Tuning a nanobody against an Exiguobacterium NUDIX hydrolase

The target, a NUDIX hydrolase from Exiguobacterium: MKQSWITEQQLRDSFSMEENYEQTAAVLIPLVEVDGAWHVIFEVRAHTMRRQPGEISFPGGRLDPGETPVEAAVRETSEELLLAMEEIEVIGRLQPLATPHRQLIYPFVGVIPKLPDVRHTDEVDHLFSIPVETLLLLDPFHGEMEWTMNPDQNIPFDRMANAKAYEKRVIKMREPFYEHEDYIIWGLTGKILTQFIKRLKENVFKPI

The starting nanobody, numbered sequentially rather than by an antibody scheme: EVQLVESGGGLVQAGGSLRLSCVASGIDVEDYQLAWYRQPPGNERDWVATILAGYVSYADSVKGRFTVSRDNAKNTLYLQMNSLEPEDTATYYCWDDFDQIWGQGTLVTVSS

This is the structural model for those sequences.
């Protein structure tokens, strides 16, 4: 029999409605006053986490359904720093970051009442802090990368319209690296920290 | 030295269109992650769109109405804004993620 083996149902099943949601996450830069000096709190992520084990981050995570970004930032900070949500005072926002992986990150700045004592939870290995005045003096170094799209030999350029538009491409990527004691802060956290430091410098050269 | 210069802003009636330009110097626009942001009056700066390696991502509020393109020969990034609404009123900024640099911005005012 010379009948088609592709059925209408196979077509319908193959092209069912896609989930077309970009992932949205929020973080909070926690500020705390310790002995008359302002500090920023950082997390070292638990080594058992699926994503970014042992990496340095700000408290945060994905939005729950129906949550605003600021609500997610406060909720995640409350959970990870073991604070009541009412103890977290959001005082501002930095610019959202769009990542190459279609993730949108909303960074917030908030004040908390005291230095939390959090160790070895399911999400947090430990916390550390850096004085704001120290951050203003840090000079990050940069790692630069080039991403190259190399067309494979199977691409039939001689048969493609406008083939020159699809030749080898080079994309430049740059990562800031902040060193403090034995810690190195980089990646998305480093980019957010860069925004924080730049915003603070633009307003004043002194701690707020 | 990297510089970004936005232009094309102005006053437009609701339902109208504008095209913004961002002329770059010191970088080649095709090799960098570039973005459009906007700052409505009295509000924080917000993300509009990002282009990386020819792929463009849009904020939900502008998807289907705004289109990013580039002209590599002119080293220019464009934002085509269609079906403009009063809520689109803002200063629009070009952003270079590699160098962490803003342009000076161009004001768009959409009247009802």
């Amino acid at each position: 029999m010379k009948q088609s083996w592709i059925t209408e149902q196979q077509l319908r099943d193959s092209f069912s409605m896609e989930e077309n949601y970009e992932q949205t996450a929020a973080v909070l830069i926690p500020l705390v006053e310790v002995d008359g000096a302002w500090h920023v709190i950082f997390e070292v992520r638990a080594h058992t986490m699926r994503r970014q084990p042992g990496e340095i981050s700000f408290p945060g995570g994905r939005l729950d359904p129906g949550e605003t970004p600021v609500e997610a930032a406060v909720r995640e900070t409350s959970e990870e720093l073991l604070l009541a949500m009412e103890e977290i005072e959001v005082i501002g926002r930095l610019q959202p970051l769009a990542t190459p992986h279609r993730q949108l990150i909303y960074p917030f700045v908030g004040v908390i009442p005291k230095l939390p004592d959090v160790r070895h939870t399911d999400e947090v290995d430990h916390l550390f802090s850096i004085p704001v005045e120290t951050l203003l003096l840090l000079d990050p170094f940069h790692g630069e990368m080039e991403w190259t799209m190399n067309p494979d030999q199977n691409i039939p350029f001689d048969r493609m319209a406008n083939a020159k538009a699809y030749e080898k491409r080079v994309i430049k990527m740059r990562e800031p690296f902040y060193e403090h004691e034995d810690y190195i802060i980089w990646g998305l956290t480093g980019k957010i920290l860069t925004q924080f430091i730049k915003r603070l410098k633009e307003n004043v050269f002194k701690p707020i | 030295e990297v510089q970004l210069v936005e232009s094309g802003g102005g006053l437009v009636q609701a339902g109208g269109s504008l095209r913004l330009s961002c002329v770059a110097s010191g970088i080649d626009v095709e090799d960098y992650q570039l973005a459009w942001y906007r700052q409505p009056p009295g509000n924080e700066r917000d993300w509009v769109a990002t282009i990386l390696a020819g792929y463009v991502s849009y904020a939900d509020s502008v998807k289907g109405r705004f289109t990013v393109s580039r002209d590599n020969a002119k080293n220019t990034l464009y934002l085509q804004m269609n079906s403009l609404e009063p809520e689109d009123t803002a200063t629009y900024y070009c952003w270079d993620d590699f160098d962490q640099i803003w342009g000076q911005g161009t004001l768009v005012t959409v009247s009802s």

Every structure and binding effect described here is computed, and none is measured.

What happens with D97E, which lengthens an acidic side chain in the binder's CDR3? D97 forms a salt bridge with target K191.

Result: The swap is computed to be favorable, and this design becomes the parent for the next round. E97 only grazes K191, and the pose shifts. Binder R45 and W47 gain backbone hydrogen bonds with target Q95, and binder L52 reaches target T99, while other contacts go, including the salt bridge from binder D99 to target R174. The gain may come from this reseating, since the contact at 97 does not explain it.

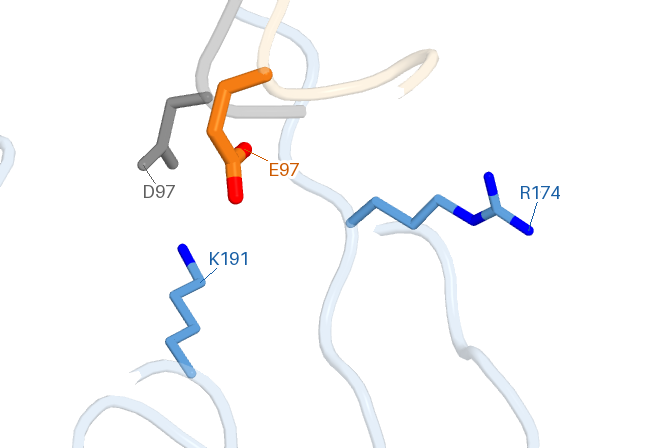
D97E beside target R174 and K191, with the old side chain gray, the new one orange and target residues blue. Each close-up shows one of several predicted models, with close polar atoms joined by dashes; only those that persist from model to model count as bonds in the text.

Can leucine stand in for tyrosine in CDR2, as Y55L? Binder Y55 hydrogen-bonds to target E22 and lies against both E22 and R102.

Result: The variant is far less likely to bind, by the model, and the parent stays. No reliable pose emerges. Leucine has neither the hydroxyl nor the flat ring, and this parent may depend on one or both.

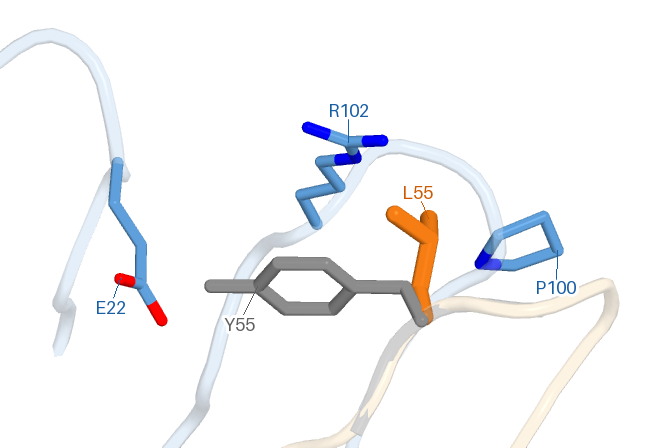
Y55L on the parent's pose, with target E22, P100 and R102.

What about L52F together with Y55L? In CDR2, L52 rests on target T99 and P100, while Y55 meets target E22 and R102.

Result: The pair is expected to reduce affinity sharply and is dropped. The model cannot place the binder with confidence. Y55L does this alone, so we learn only that F52 fails to rescue it here.

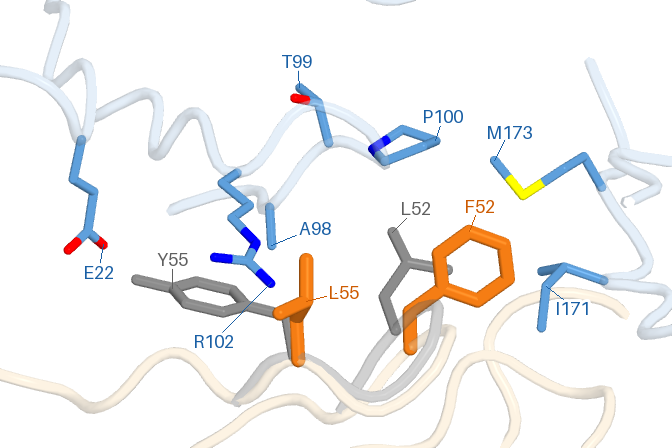
L52F and Y55L on the parent's pose, with target E22, T99, P100 and R102.

How does T50R fare? This small CDR2 threonine sits against target A98.

Result: The swap is computed to be strongly unfavorable, with no dependable pose, and the parent is kept. A long, charged arginine probably fits poorly against the largely nonpolar surface around target P96 and A98.

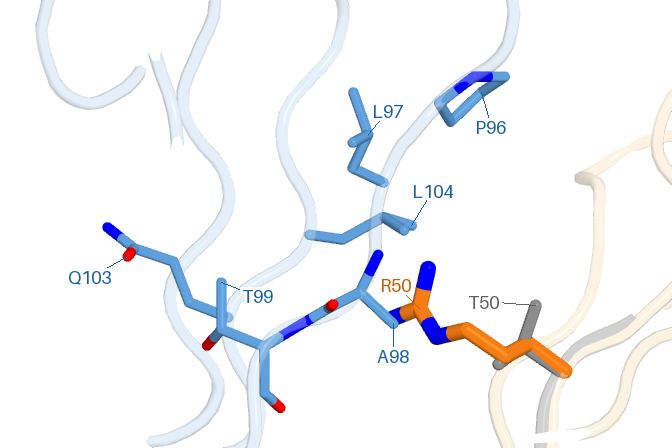
T50R on the parent's pose, with target P96, A98 and L104.

What follows from combining Y32D with Y55L? Y32, in CDR1, leans on target K172, and Y55 contacts target E22 and R102.

Result: By the model, binding becomes much less likely, so neither swap is retained. The pose is uncertain, and with Y55L present we cannot judge the aspartate separately.

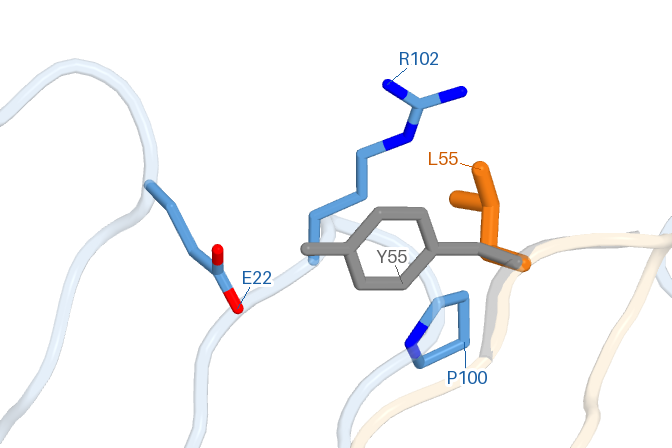
Y55L, one of this round's swaps, on the parent's pose with target E22, P100 and R102.

And Y32D alone? It puts a negative charge where the binder's ring meets target K172.

Result: A large reduction in affinity is expected, and the parent stands. Again the model finds no convincing pose. An acid beside a lysine looks attractive, but lysine also has a long hydrocarbon stem, which the ring probably covers better than a short aspartate can.

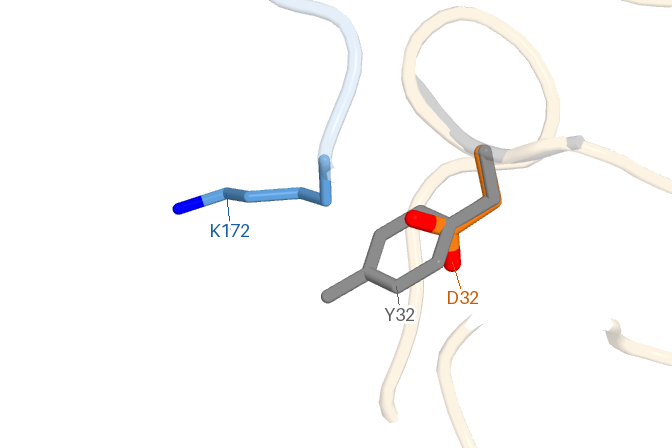
Y32D on the parent's pose, with target K172.

What does F98D do in CDR3? Binder F98 nestles among target E144, K172, M173 and R174.

Result: This swap is computed to be highly unfavorable and is set aside. No trustworthy complex is predicted. Despite the basic neighbors, the site seems to need a broad nonpolar face, and aspartate also brings a like charge toward E144.

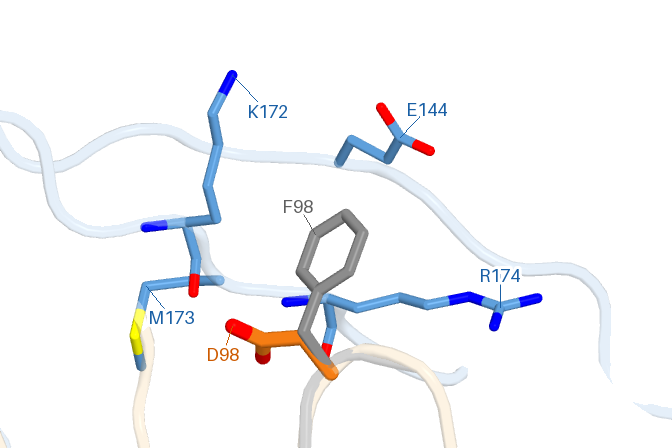
F98D on the parent's pose, with target E144, K172, M173 and R174.

How do Y32N, Y55L and E97F behave together? On the target, Y32 touches K172, Y55 meets E22 and R102, and E97 just brushes K191.

Result: The combination is much less likely to bind, by the model, and the parent is unchanged. The pose is unresolved. Y55L could account for the loss, leaving the effects of N32 and F97 unknown.

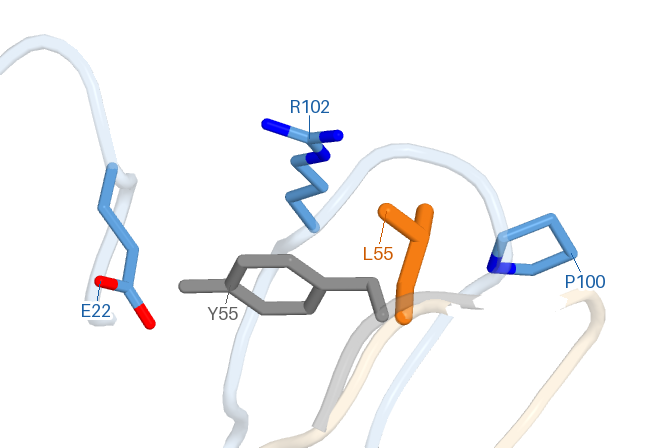
Y55L, one of this round's swaps, on the parent's pose with target E22, P100 and R102.

What if all three loops change, with E30V, Y55N and Q100P? E30 in CDR1 skims target I171, Y55 in CDR2 contacts target E22 and R102, and Q100 in CDR3 hydrogen-bonds to target K198.

Result: These swaps are expected to reduce affinity greatly, and none is kept. The binder has no well-defined placement. Losing the tyrosine ring could matter, as could proline's constraint on CDR3, but the causes cannot be separated.

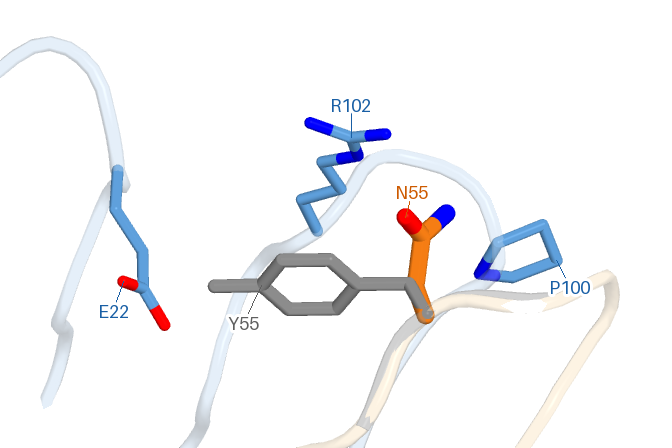
Y55N, one of this round's swaps, on the parent's pose with target E22, P100 and R102.

Where does Y55V lead? A short, branched side chain replaces the tyrosine that meets target E22 and R102.

Result: The swap is computed to be unfavorable, and Y55 remains. Valine still touches R102 but loses E22, which may explain the cost. The contacts do not tell us why it does less harm than leucine.

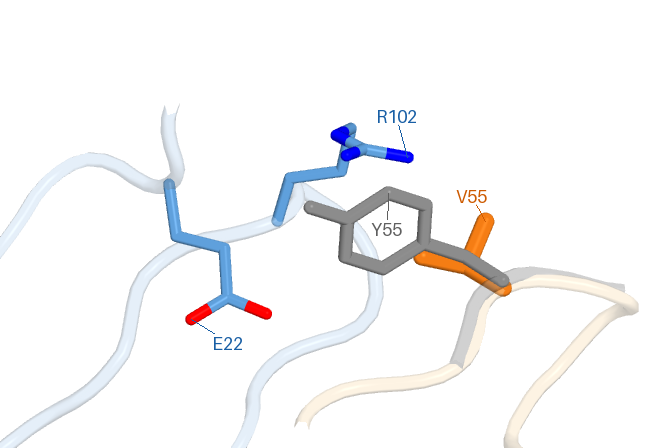
Y55V with target E22 and R102.

What about S57R? This CDR2 serine makes only glancing contact with target E22, A98 and L104.

Result: By the model, the variant is far less likely to bind, so the parent holds. No credible pose is found. Arginine might in principle pair with E22, but it is probably too bulky for the space beside A98 and L104.

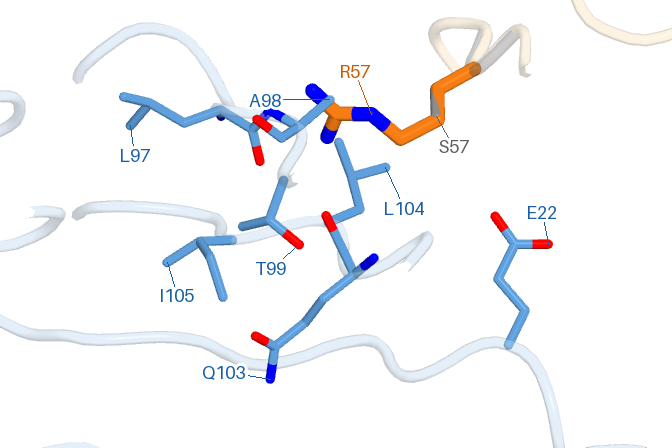
S57R on the parent's pose, with target E22, A98 and L104.

What comes of T50I, L52F and Y55L together in CDR2? On the target, T50 touches A98, L52 lies over T99 and P100, and Y55 meets E22 and R102.

Result: The set is expected to enhance affinity and becomes the new parent. I50 rests on target P96, F52 spreads over A98, T99, P100, I171 and M173, and L55 contacts R102. Elsewhere, binder D46 gains a hydrogen bond to target Q95, binder W47 reaches target Y106, and binder S57 settles on target L104.

Recall that L52F with Y55L was computed to be very unfavorable. The only difference here is T50I, so that swap makes the rescue. Isoleucine keeps threonine's branched shape but is larger and wholly nonpolar, which plausibly suits the proline ring.

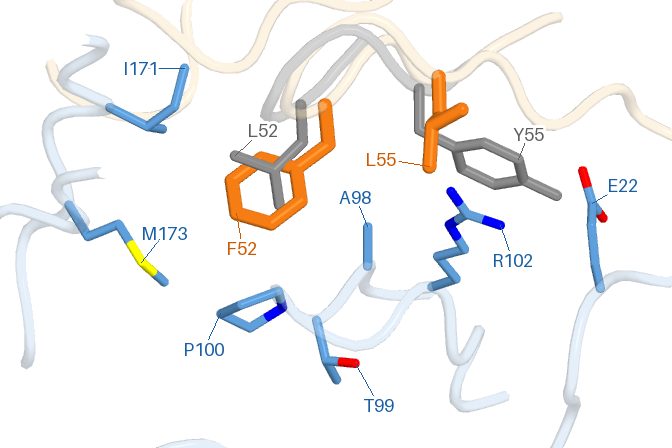
L52F and Y55L, among this round's swaps, with target A98, T99, P100, R102, I171 and M173.

How do L55R and S57I fare on this parent? L55 lies against target R102, while S57 hydrogen-bonds to target E22 and touches target L104.

Result: The pair is computed to be unfavorable and is not carried forward. R55 still contacts R102 but sets positive charge beside positive charge, and I57 keeps L104 while losing the bond to E22. Either could be responsible, and a regained salt bridge from binder E97 to target K191 does not compensate.

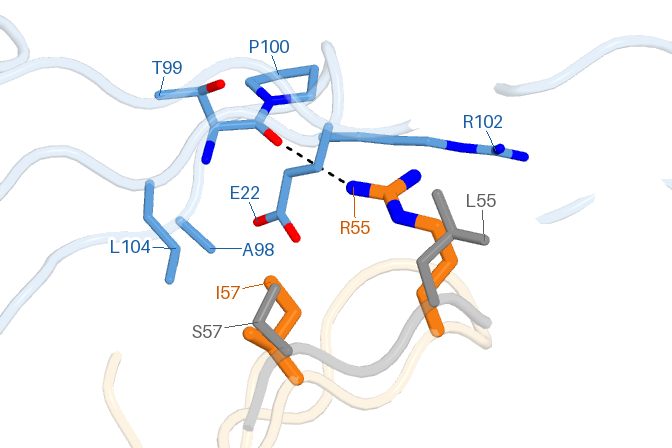
L55R and S57I with target E22, R102 and L104.

What if F52L and L55Y restore the original residues while I50 stays? F52 covers target A98, T99, P100, I171 and M173, and L55 touches target R102.

Result: This design is more likely to bind, by the model, and takes over as parent. L52 keeps A98, T99 and P100 but gives up I171 and M173, so wider contact need not mean better predicted binding. Y55 lies against R102 without its earlier hydrogen bond to E22, and binder E97 forms the salt bridge with target K191. A ring may suit arginine's flat end, though neither swap can be credited alone.

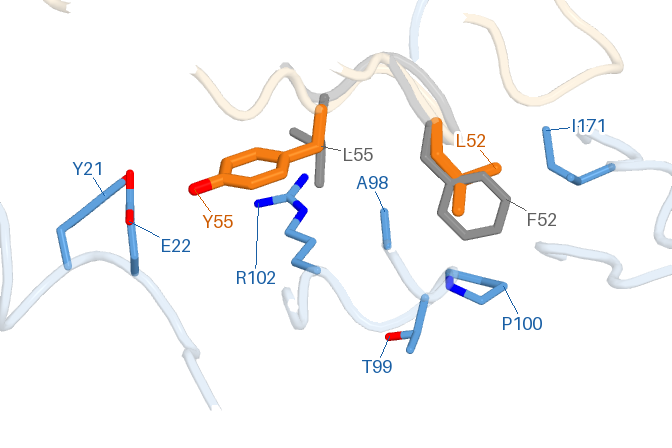
F52L and L55Y with target A98, T99, P100, R102 and I171.

What does F98D do now that I50 is in place? F98 still sits among target E144, K172, M173 and R174.

Result: It is expected to reduce affinity steeply, and F98 stays. This time there is a pose to inspect. D98 touches M173 and R174, hydrogen-bonds to the R174 backbone and forms a salt bridge with K191, while binder E97 loses its own. Contact with E144 and K172 disappears. The new polar bonds apparently cannot replace the buried ring.

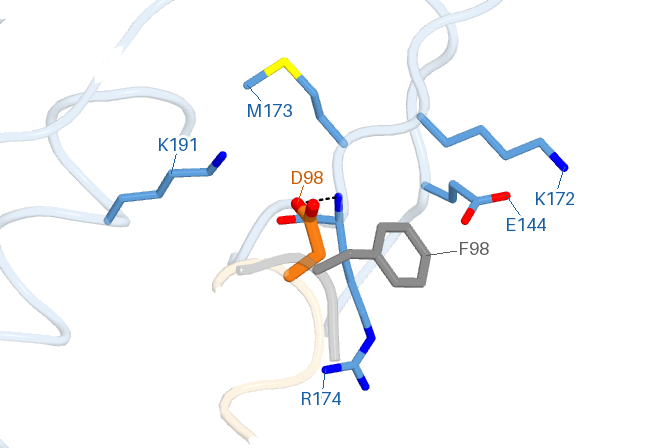
F98D with target E144, K172, M173, R174 and K191.

How does Q33R fare in CDR1? Binder Q33 comes only lightly into contact with target A98.

Result: The swap is computed to be strongly unfavorable, leaving the parent in place. The model settles on no clear pose. Crowding is a plausible cause, as is added positive charge near the target's basic K172 and R174.

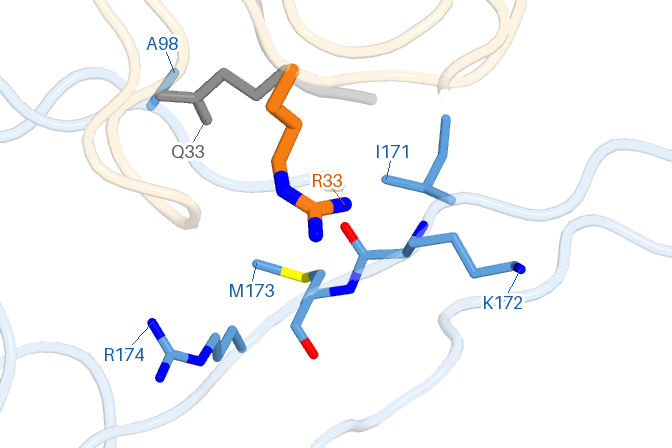
Q33R on the parent's pose, with target A98, K172 and R174.

The best design overall is the one produced by F52L and L55Y, which differs from the start only by T50I and D97E. It is far more likely to bind than the start, by the model, and its interface is predicted with confidence.

Its sequence is: EVQLVESGGGLVQAGGSLRLSCVASGIDVEDYQLAWYRQPPGNERDWVAIILAGYVSYADSVKGRFTVSRDNAKNTLYLQMNSLEPEDTATYYCWDEFDQIWGQGTLVTVSS

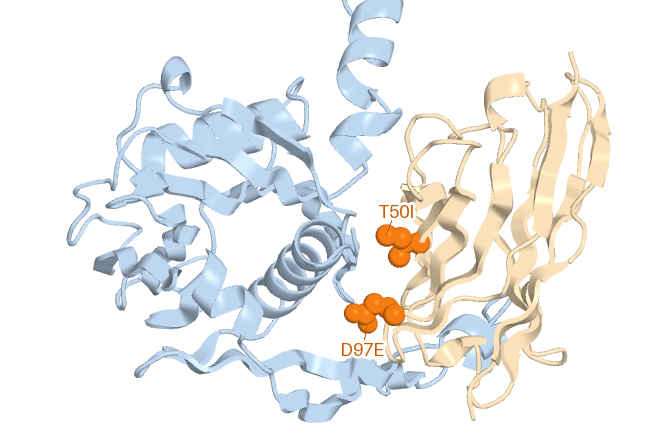
The whole final complex, with the target pale blue, the binder pale orange and the side chains that differ from the start as orange spheres.

So what does this target want? The predictions favor nonpolar cover for its stretch from P96 to P100, supplied by binder W47, I50 and L52, with a branched hydrophobic side chain at 50. They favor aromatic rings against its long basic side chains: binder Y32 on K172, Y55 on R102, and F98 among E144, K172, M173 and R174. Leucine at 55 is tolerated only in a design that also has I50.

Polar contacts complete the modelled interface. Glutamate is favored over aspartate at binder 97 and ends up paired with target K191. Binder D46 engages target R93 and Q95, and the D31 backbone bonds to that of target K172, though neither binder position is varied here.

The predictions favor keeping a small serine at 57 and avoiding arginine at 33, 50 and 57, and possibly at 55. They also argue against trading the rings at 32 and 98 for aspartate, however inviting the nearby positive charges look.